Student: Here are the sequences.
Target, a Streptomyces DUF1918 domain-containing protein: MTVSTDAQEADGGPVHGSYVMDTRREKVGEVIGRDGAFVRLRPPAGGPEWICPAAFLRVTTAREQLVARNALANARSRGEVCR
Starting nanobody, numbered sequentially along the chain: QVQLVESGGGLVQAGGSLRLSCAASGYTGDLDMAGWFRQAPGKEREGVAAMYIRDGLTLYADSVKGRFTISRDKGKNTVYLQMDSLKPEDTATYYCAAFFYHGSNALYLHWGQGTQVTVSS

Backbone model:
Amino acid sequence: MTVSTDAQEADGGPVHGSYVMDTRREKVGEVIGRDGAFVRLRPPAGGPEWICPAAFLRVTTAREQLVARNALANARSRGEVCR
Amino acid sequence: QVQLVESGGGLVQAGGSLRLSCAASGYTGDLDMAGWFRQAPGKEREGVAAMYIRDGLTLYADSVKGRFTISRDKGKNTVYLQMDSLKPEDTATYYCAAFFYHGSNALYLHWGQGTQVTVSS
């Protein structure tokens, strides 16, 4: 299964710092790096990073992006993340 | 706590085969996904193969499709990488990676120490 993303760099990879949906885990993550065709992700509100094959990522909807940004903002207001 | 130990690396001629093993010990939660990654000197690490444990879905880097096969031994918490038709460009340190659940939704990544694969022409 090939996953198409709209938020990508010239070689088709997801943009660092963007939000994507891991469709296998149904979990939004922030892109923090790549290992070839595998993308490293972190939870918006903090927590351990994980890896998802790029083939199973999709572009987040506007609602999903808003939820992720709100989760980060709430975590910041409670001192739960440093970024 | 969880330890991943790779074995099976070595020196092999181009066209040959090797089988890597990754054994988990100190086991705790449910395994979510296991995979093999590799890094050659001066290059970035790349994912080679992965398997989702629940449904057995496998994925491969384009450079190894048709030559490498990931599999597991359900009874032994062991994951394998069968590498056939090896090429000099497959030379790298190969790492096993595995994701285990800790609790209901906390997913933790563990890496092995790496095993060297050297393919001579």
Where do they meet?

Tutor: The nanobody covers the target's hydrophobic F38, W50, I51, P53 and F56, with charged R24, R25 and D35 nearby. All structures here are predicted, and each outcome reflects how a model rates the interface, with nothing measured.

Student: Take Y52->Q/L59->F, in CDR2. The nanobody's Y52 touches target R24, P53 and F56, and its L59 shares the last two.

Tutor: That is a large predicted loss, and the model cannot place the binder reliably. Glutamine may be a poor substitute for a ring against this patch, though F59 could contribute.

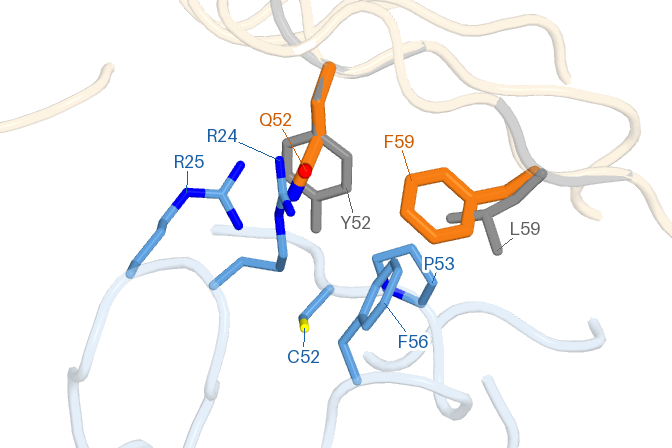
Y52->Q/L59->F overlaid on the earlier pose near R24, P53 and F56, with old side chains gray, new ones orange and target residues blue. Only one of the repeated predictions is pictured each time, with dashes for its possible hydrogen bonds; the text goes by what most predictions agree on, which may be fewer bonds.

Student: And D32->A/Y52->G? D32, in CDR1, forms a salt bridge with target R25, and Y52 lies against the same patch.

Tutor: It is strongly disfavored by the calculation, with no dependable binding mode. Losing either the charge or the ring could explain it.

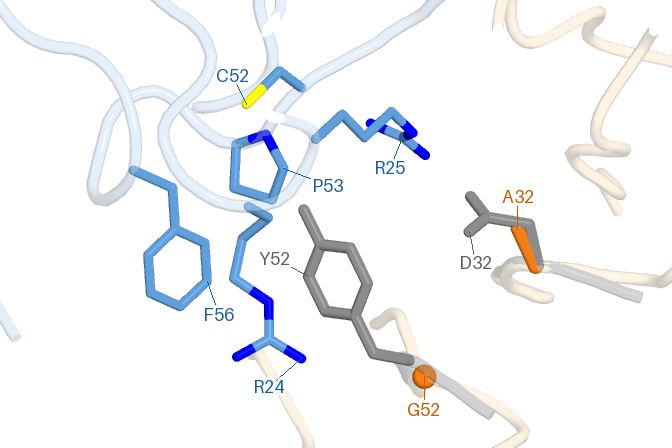
D32->A/Y52->G overlaid on the earlier pose near R24, R25, P53 and F56.

Student: What about Y52->F/L109->A? Besides Y52's contacts, L109 in CDR3 only grazes target I51.

Tutor: The modelled interaction gets much stronger, so this becomes the working design. F52 keeps tyrosine's partners and adds target R25, A109 makes no consistent contact, and binder N105 reaches target K27. The ring may settle better without its hydroxyl, but the changes share the credit.

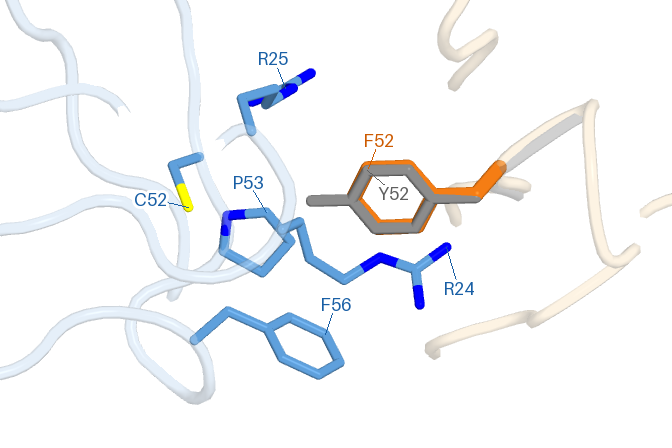
Y52->F beside target R24, R25, P53 and F56.

Student: Then F52->W/Y108->F? F52 spans target R24, R25, P53 and F56, while Y108 rests on P48.

Tutor: This is expected to hurt. F108 still meets P48, but W52 loses F56 and binder N105 leaves K27. Perhaps the larger ring fits less well.

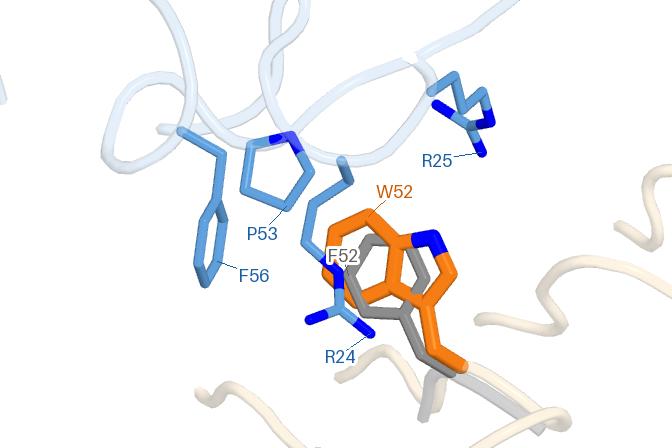
F52->W with target R24, R25, P53 and F56.

Student: How does D32->W/F99->T fare? D32 pairs with target R25, and F99, in CDR3, leans on I51.

Tutor: It is far less likely to bind, by the model, which settles on no clear placement. Replacing a salt bridge with a bulky neutral ring is one plausible cause.

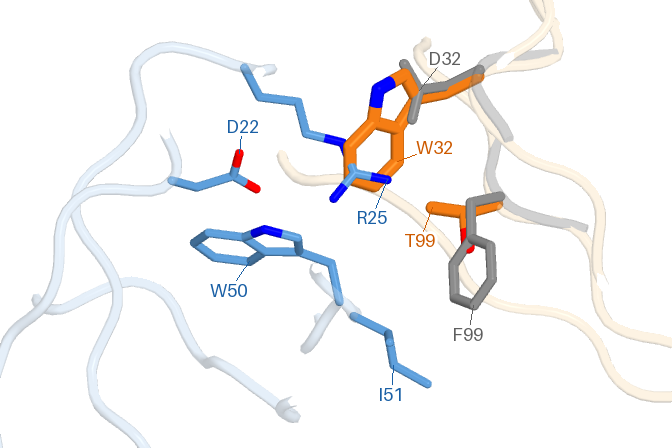
D32->W/F99->T overlaid on the earlier pose near R25, W50 and I51.

Student: Consider A50->L/D55->N. The binder's A50 sits against target F38, and D55 forms a salt bridge with R24.

Tutor: The predicted loss is large, and the docking becomes uncertain. Leucine may crowd F38, and asparagine lacks the charge that complements R24.

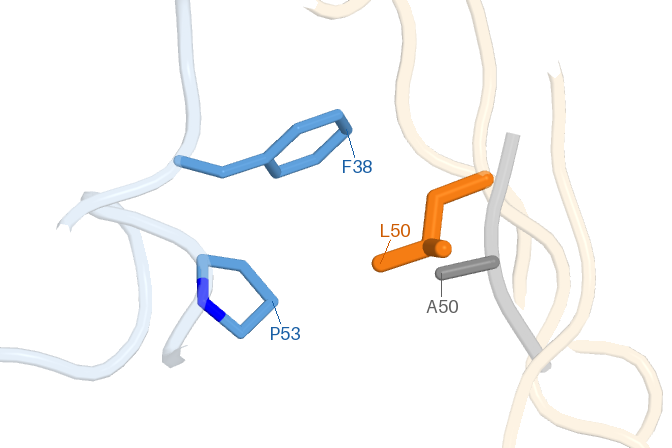
A50->L with target F38 and P53.

Student: What of F99->T/S104->G? F99 contacts target I51, while S104 has no regular partner.

Tutor: The calculation favors it, making it the working design. T99 only brushes target R25, W50 and I51, and G104 stays clear. Binder M33 now meets I51 and P53, and L107 takes over from N105 in lying against K27. A smaller residue at 99 may let its neighbors approach, or glycine may relax the loop.

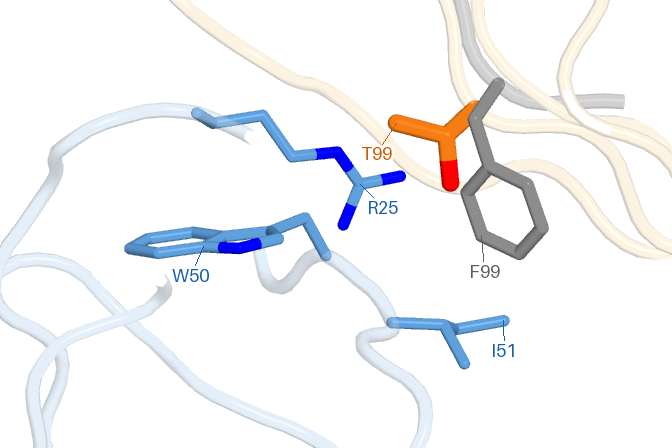
F99->T near target R25, W50 and I51.

Student: Next is F52->Y/Y108->W, at the ring covering target R24, R25, P53 and F56 and the one touching P48.

Tutor: The modelled interaction gets much weaker, leaving no trustworthy arrangement. The starting design docks with Y52, so I suspect tryptophan is too bulky at 108.

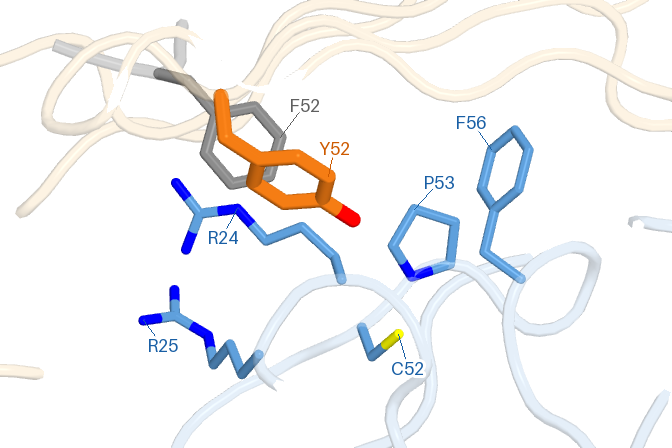
F52->Y with target R24, R25, P53 and F56.

Student: Suppose it is F52->Y/T99->F, changing that same F52 and the threonine that skims target R25, W50 and I51.

Tutor: That gives a predicted loss. Y52 drops R25. F99 presses against W50 and I51, but binder M33 loses I51 and P53, and L107 loses K27. The big ring may hold its neighbors away.

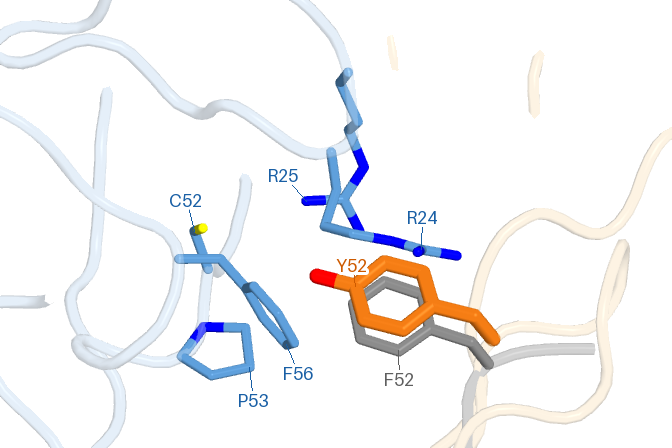
F52->Y beside target R24, R25, P53 and F56.

Student: And D55->E/N105->S? D55 pairs with target R24, and N105 has a backbone hydrogen bond to K27.

Tutor: It is expected to hurt badly, and no reliable complex emerges. Glutamate keeps the charge, so its extra length may matter, or serine may disturb CDR3.

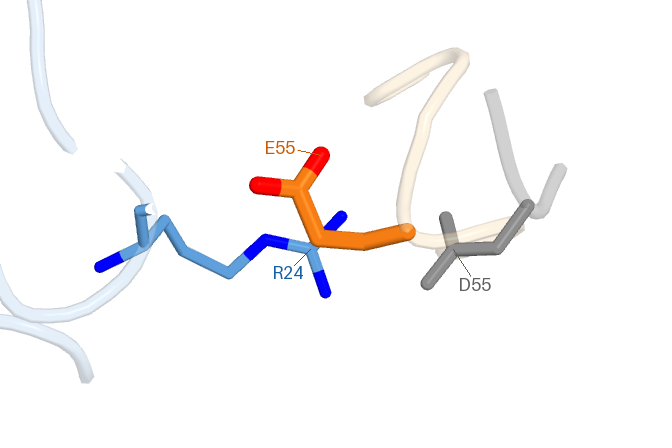
D55->E overlaid on the earlier pose beside R24.

Student: What happens with T99->I/Y108->H? T99 lightly touches target R25, W50 and I51, and Y108 meets P48.

Tutor: The calculation strongly disfavors it. I99 contacts I51, but H108 leaves P48. Binder M33 also loses P53, F52 loses R25, and A109 loses W50. Such scattered losses suggest a shift across the interface, without revealing which change causes it.

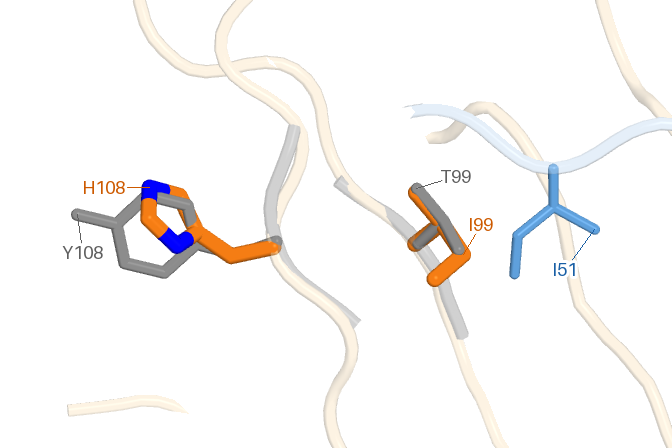
T99->I/Y108->H near target I51, with the old binder overlaid on the new pose.

Student: How about L59->F/A109->G? L59 covers target P53 and F56. A109 now lies against E49, W50 and I51, with a backbone-to-backbone hydrogen bond to E49.

Tutor: The modelled interaction weakens. F59 keeps P53 but trades F56 for A37 and F38, while binder L57 gains R24 and M33 loses P53. G109 retains only the hydrogen bond, suggesting that a side chain there supplies useful packing.

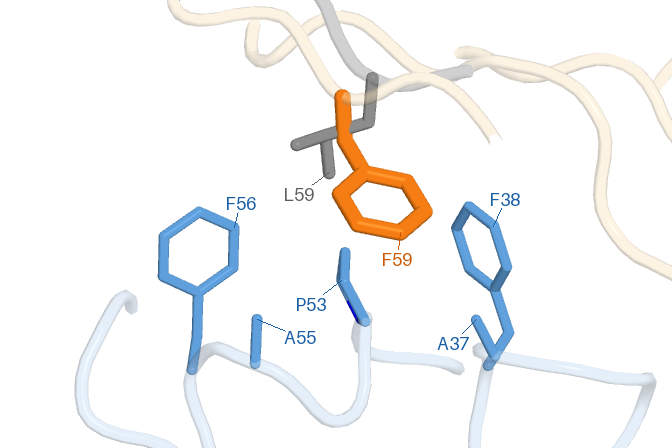
L59->F among target A37, F38, P53 and F56.

Student: Now F52->Y/T99->V, again changing the ring over target R24, R25, P53 and F56 and the threonine near R25, W50 and I51.

Tutor: The prediction is essentially unchanged, and the working design stays. Y52 gives up R25, and V99 touches I51. With Y52 in both variants, valine fares better than phenylalanine at 99, which suggests that position prefers something compact.

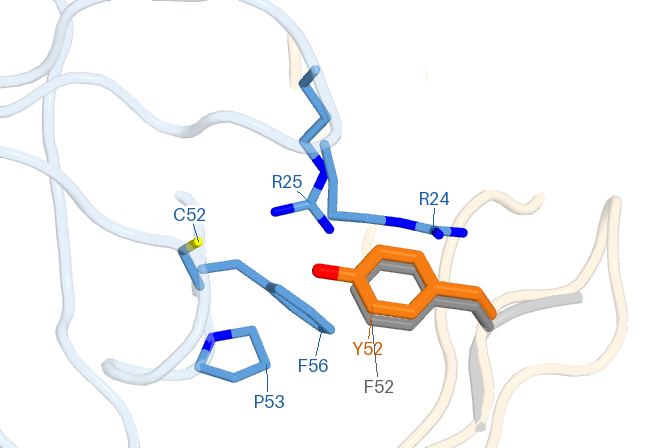
F52->Y against target R24, R25, P53 and F56.

Student: What about F52->R/N105->S? Those are the same ring and the asparagine hydrogen-bonded to target K27.

Tutor: This variant is much less likely to bind, by the model. The nanobody docks differently, with R52 against target F38 and S105 off the target. Repulsion from R24 and R25 is plausible, though S105 appears in another large loss too.

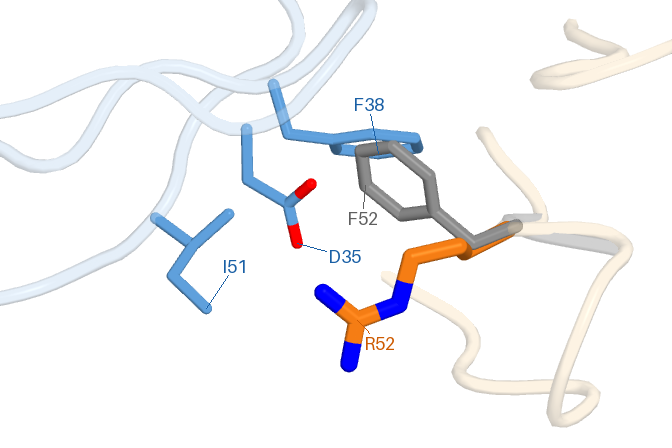
F52->R near target D35, F38 and I51, with the old binder overlaid on the new pose.

Student: And F52->Y/N105->E, starting from those same contacts?

Tutor: It is disfavored by the calculation. Y52 loses target R25, and E105 hardly reaches K27, although binder T99 gains a hydrogen bond to R25 and closer contact with W50 and I51. An opposite charge near lysine does not guarantee a salt bridge, and losing N105's hydrogen bond may be the cost.

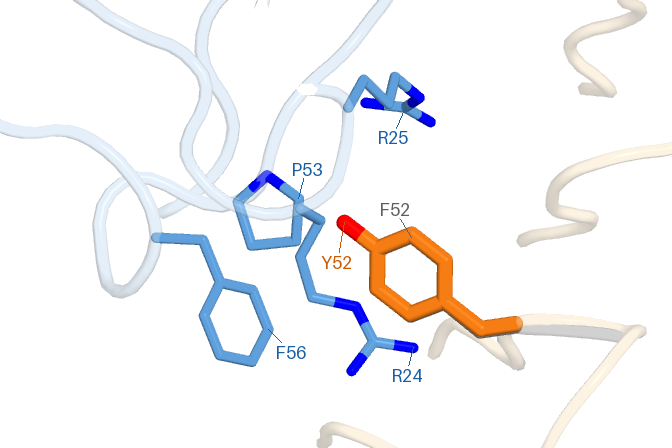
F52->Y near target R24, R25, P53 and F56.

Student: Take Y108->S/A109->L. Y108 rests on target P48, and A109 lies along E49, W50 and I51.

Tutor: This is expected to help, and it becomes the working design. S108 still touches P48. L109 keeps alanine's contacts, including the backbone bond to E49, and reaches target R40. Binder T99 hydrogen-bonds to R25, while M33 loses I51 and P53, and W111 loses I51. Leucine only grazes the target in the starting design, so its fit probably depends on the surrounding changes.

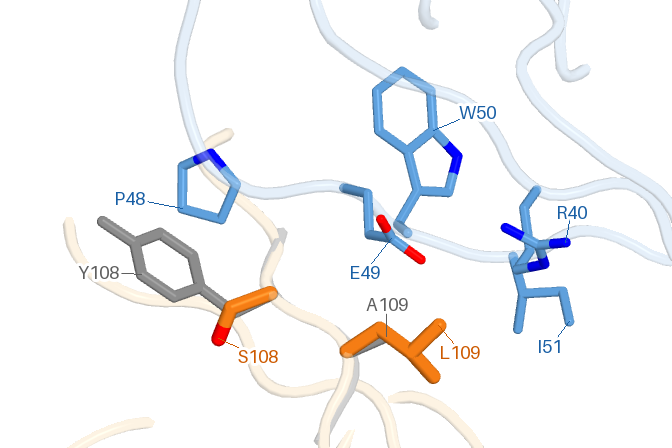
Y108->S/A109->L with target R40, P48, E49, W50 and I51.

Student: Which design comes out best overall?

Tutor: That last one, carrying Y52->F/F99->T/S104->G/Y108->S, with leucine restored at 109. It is a large predicted gain over the start, and its interface is confidently modelled.
Final sequence: QVQLVESGGGLVQAGGSLRLSCAASGYTGDLDMAGWFRQAPGKEREGVAAMFIRDGLTLYADSVKGRFTISRDKGKNTVYLQMDSLKPEDTATYYCAATFYHGGNALSLHWGQGTQVTVSS

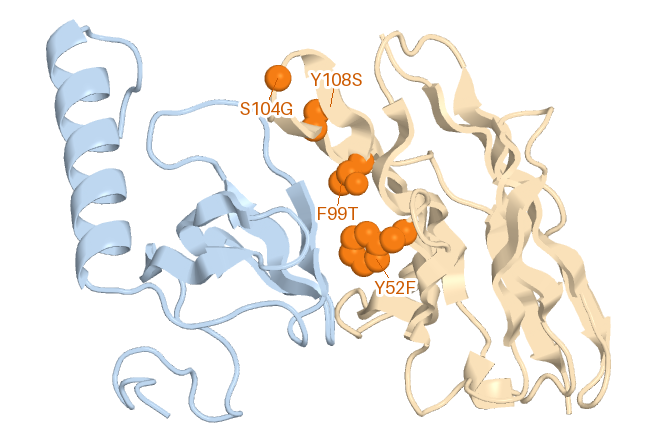
The final complex, with the target pale blue, the binder pale orange and side chains differing from the start as orange spheres.

Student: So what does this target want from a binder?

Tutor: The predictions favor an aromatic ring at binder 52, with phenylalanine spanning target R24, R25, P53 and F56, beside L57 and L59. They favor keeping D32 and D55 opposite R25 and R24, and a small A50 against F38. Framework F37, R45 and G47 meet target D35, though no variant changes them.

In CDR3, they favor compact threonine or valine at 99, N105 and L107 beside target K27, and S108 together with L109, which covers R40 and E49 through I51. They discourage glycine, glutamine or arginine at 52, phenylalanine at 59, tryptophan or histidine at 108, and glycine at 109. Since changes come in pairs, these single-position preferences remain inferences.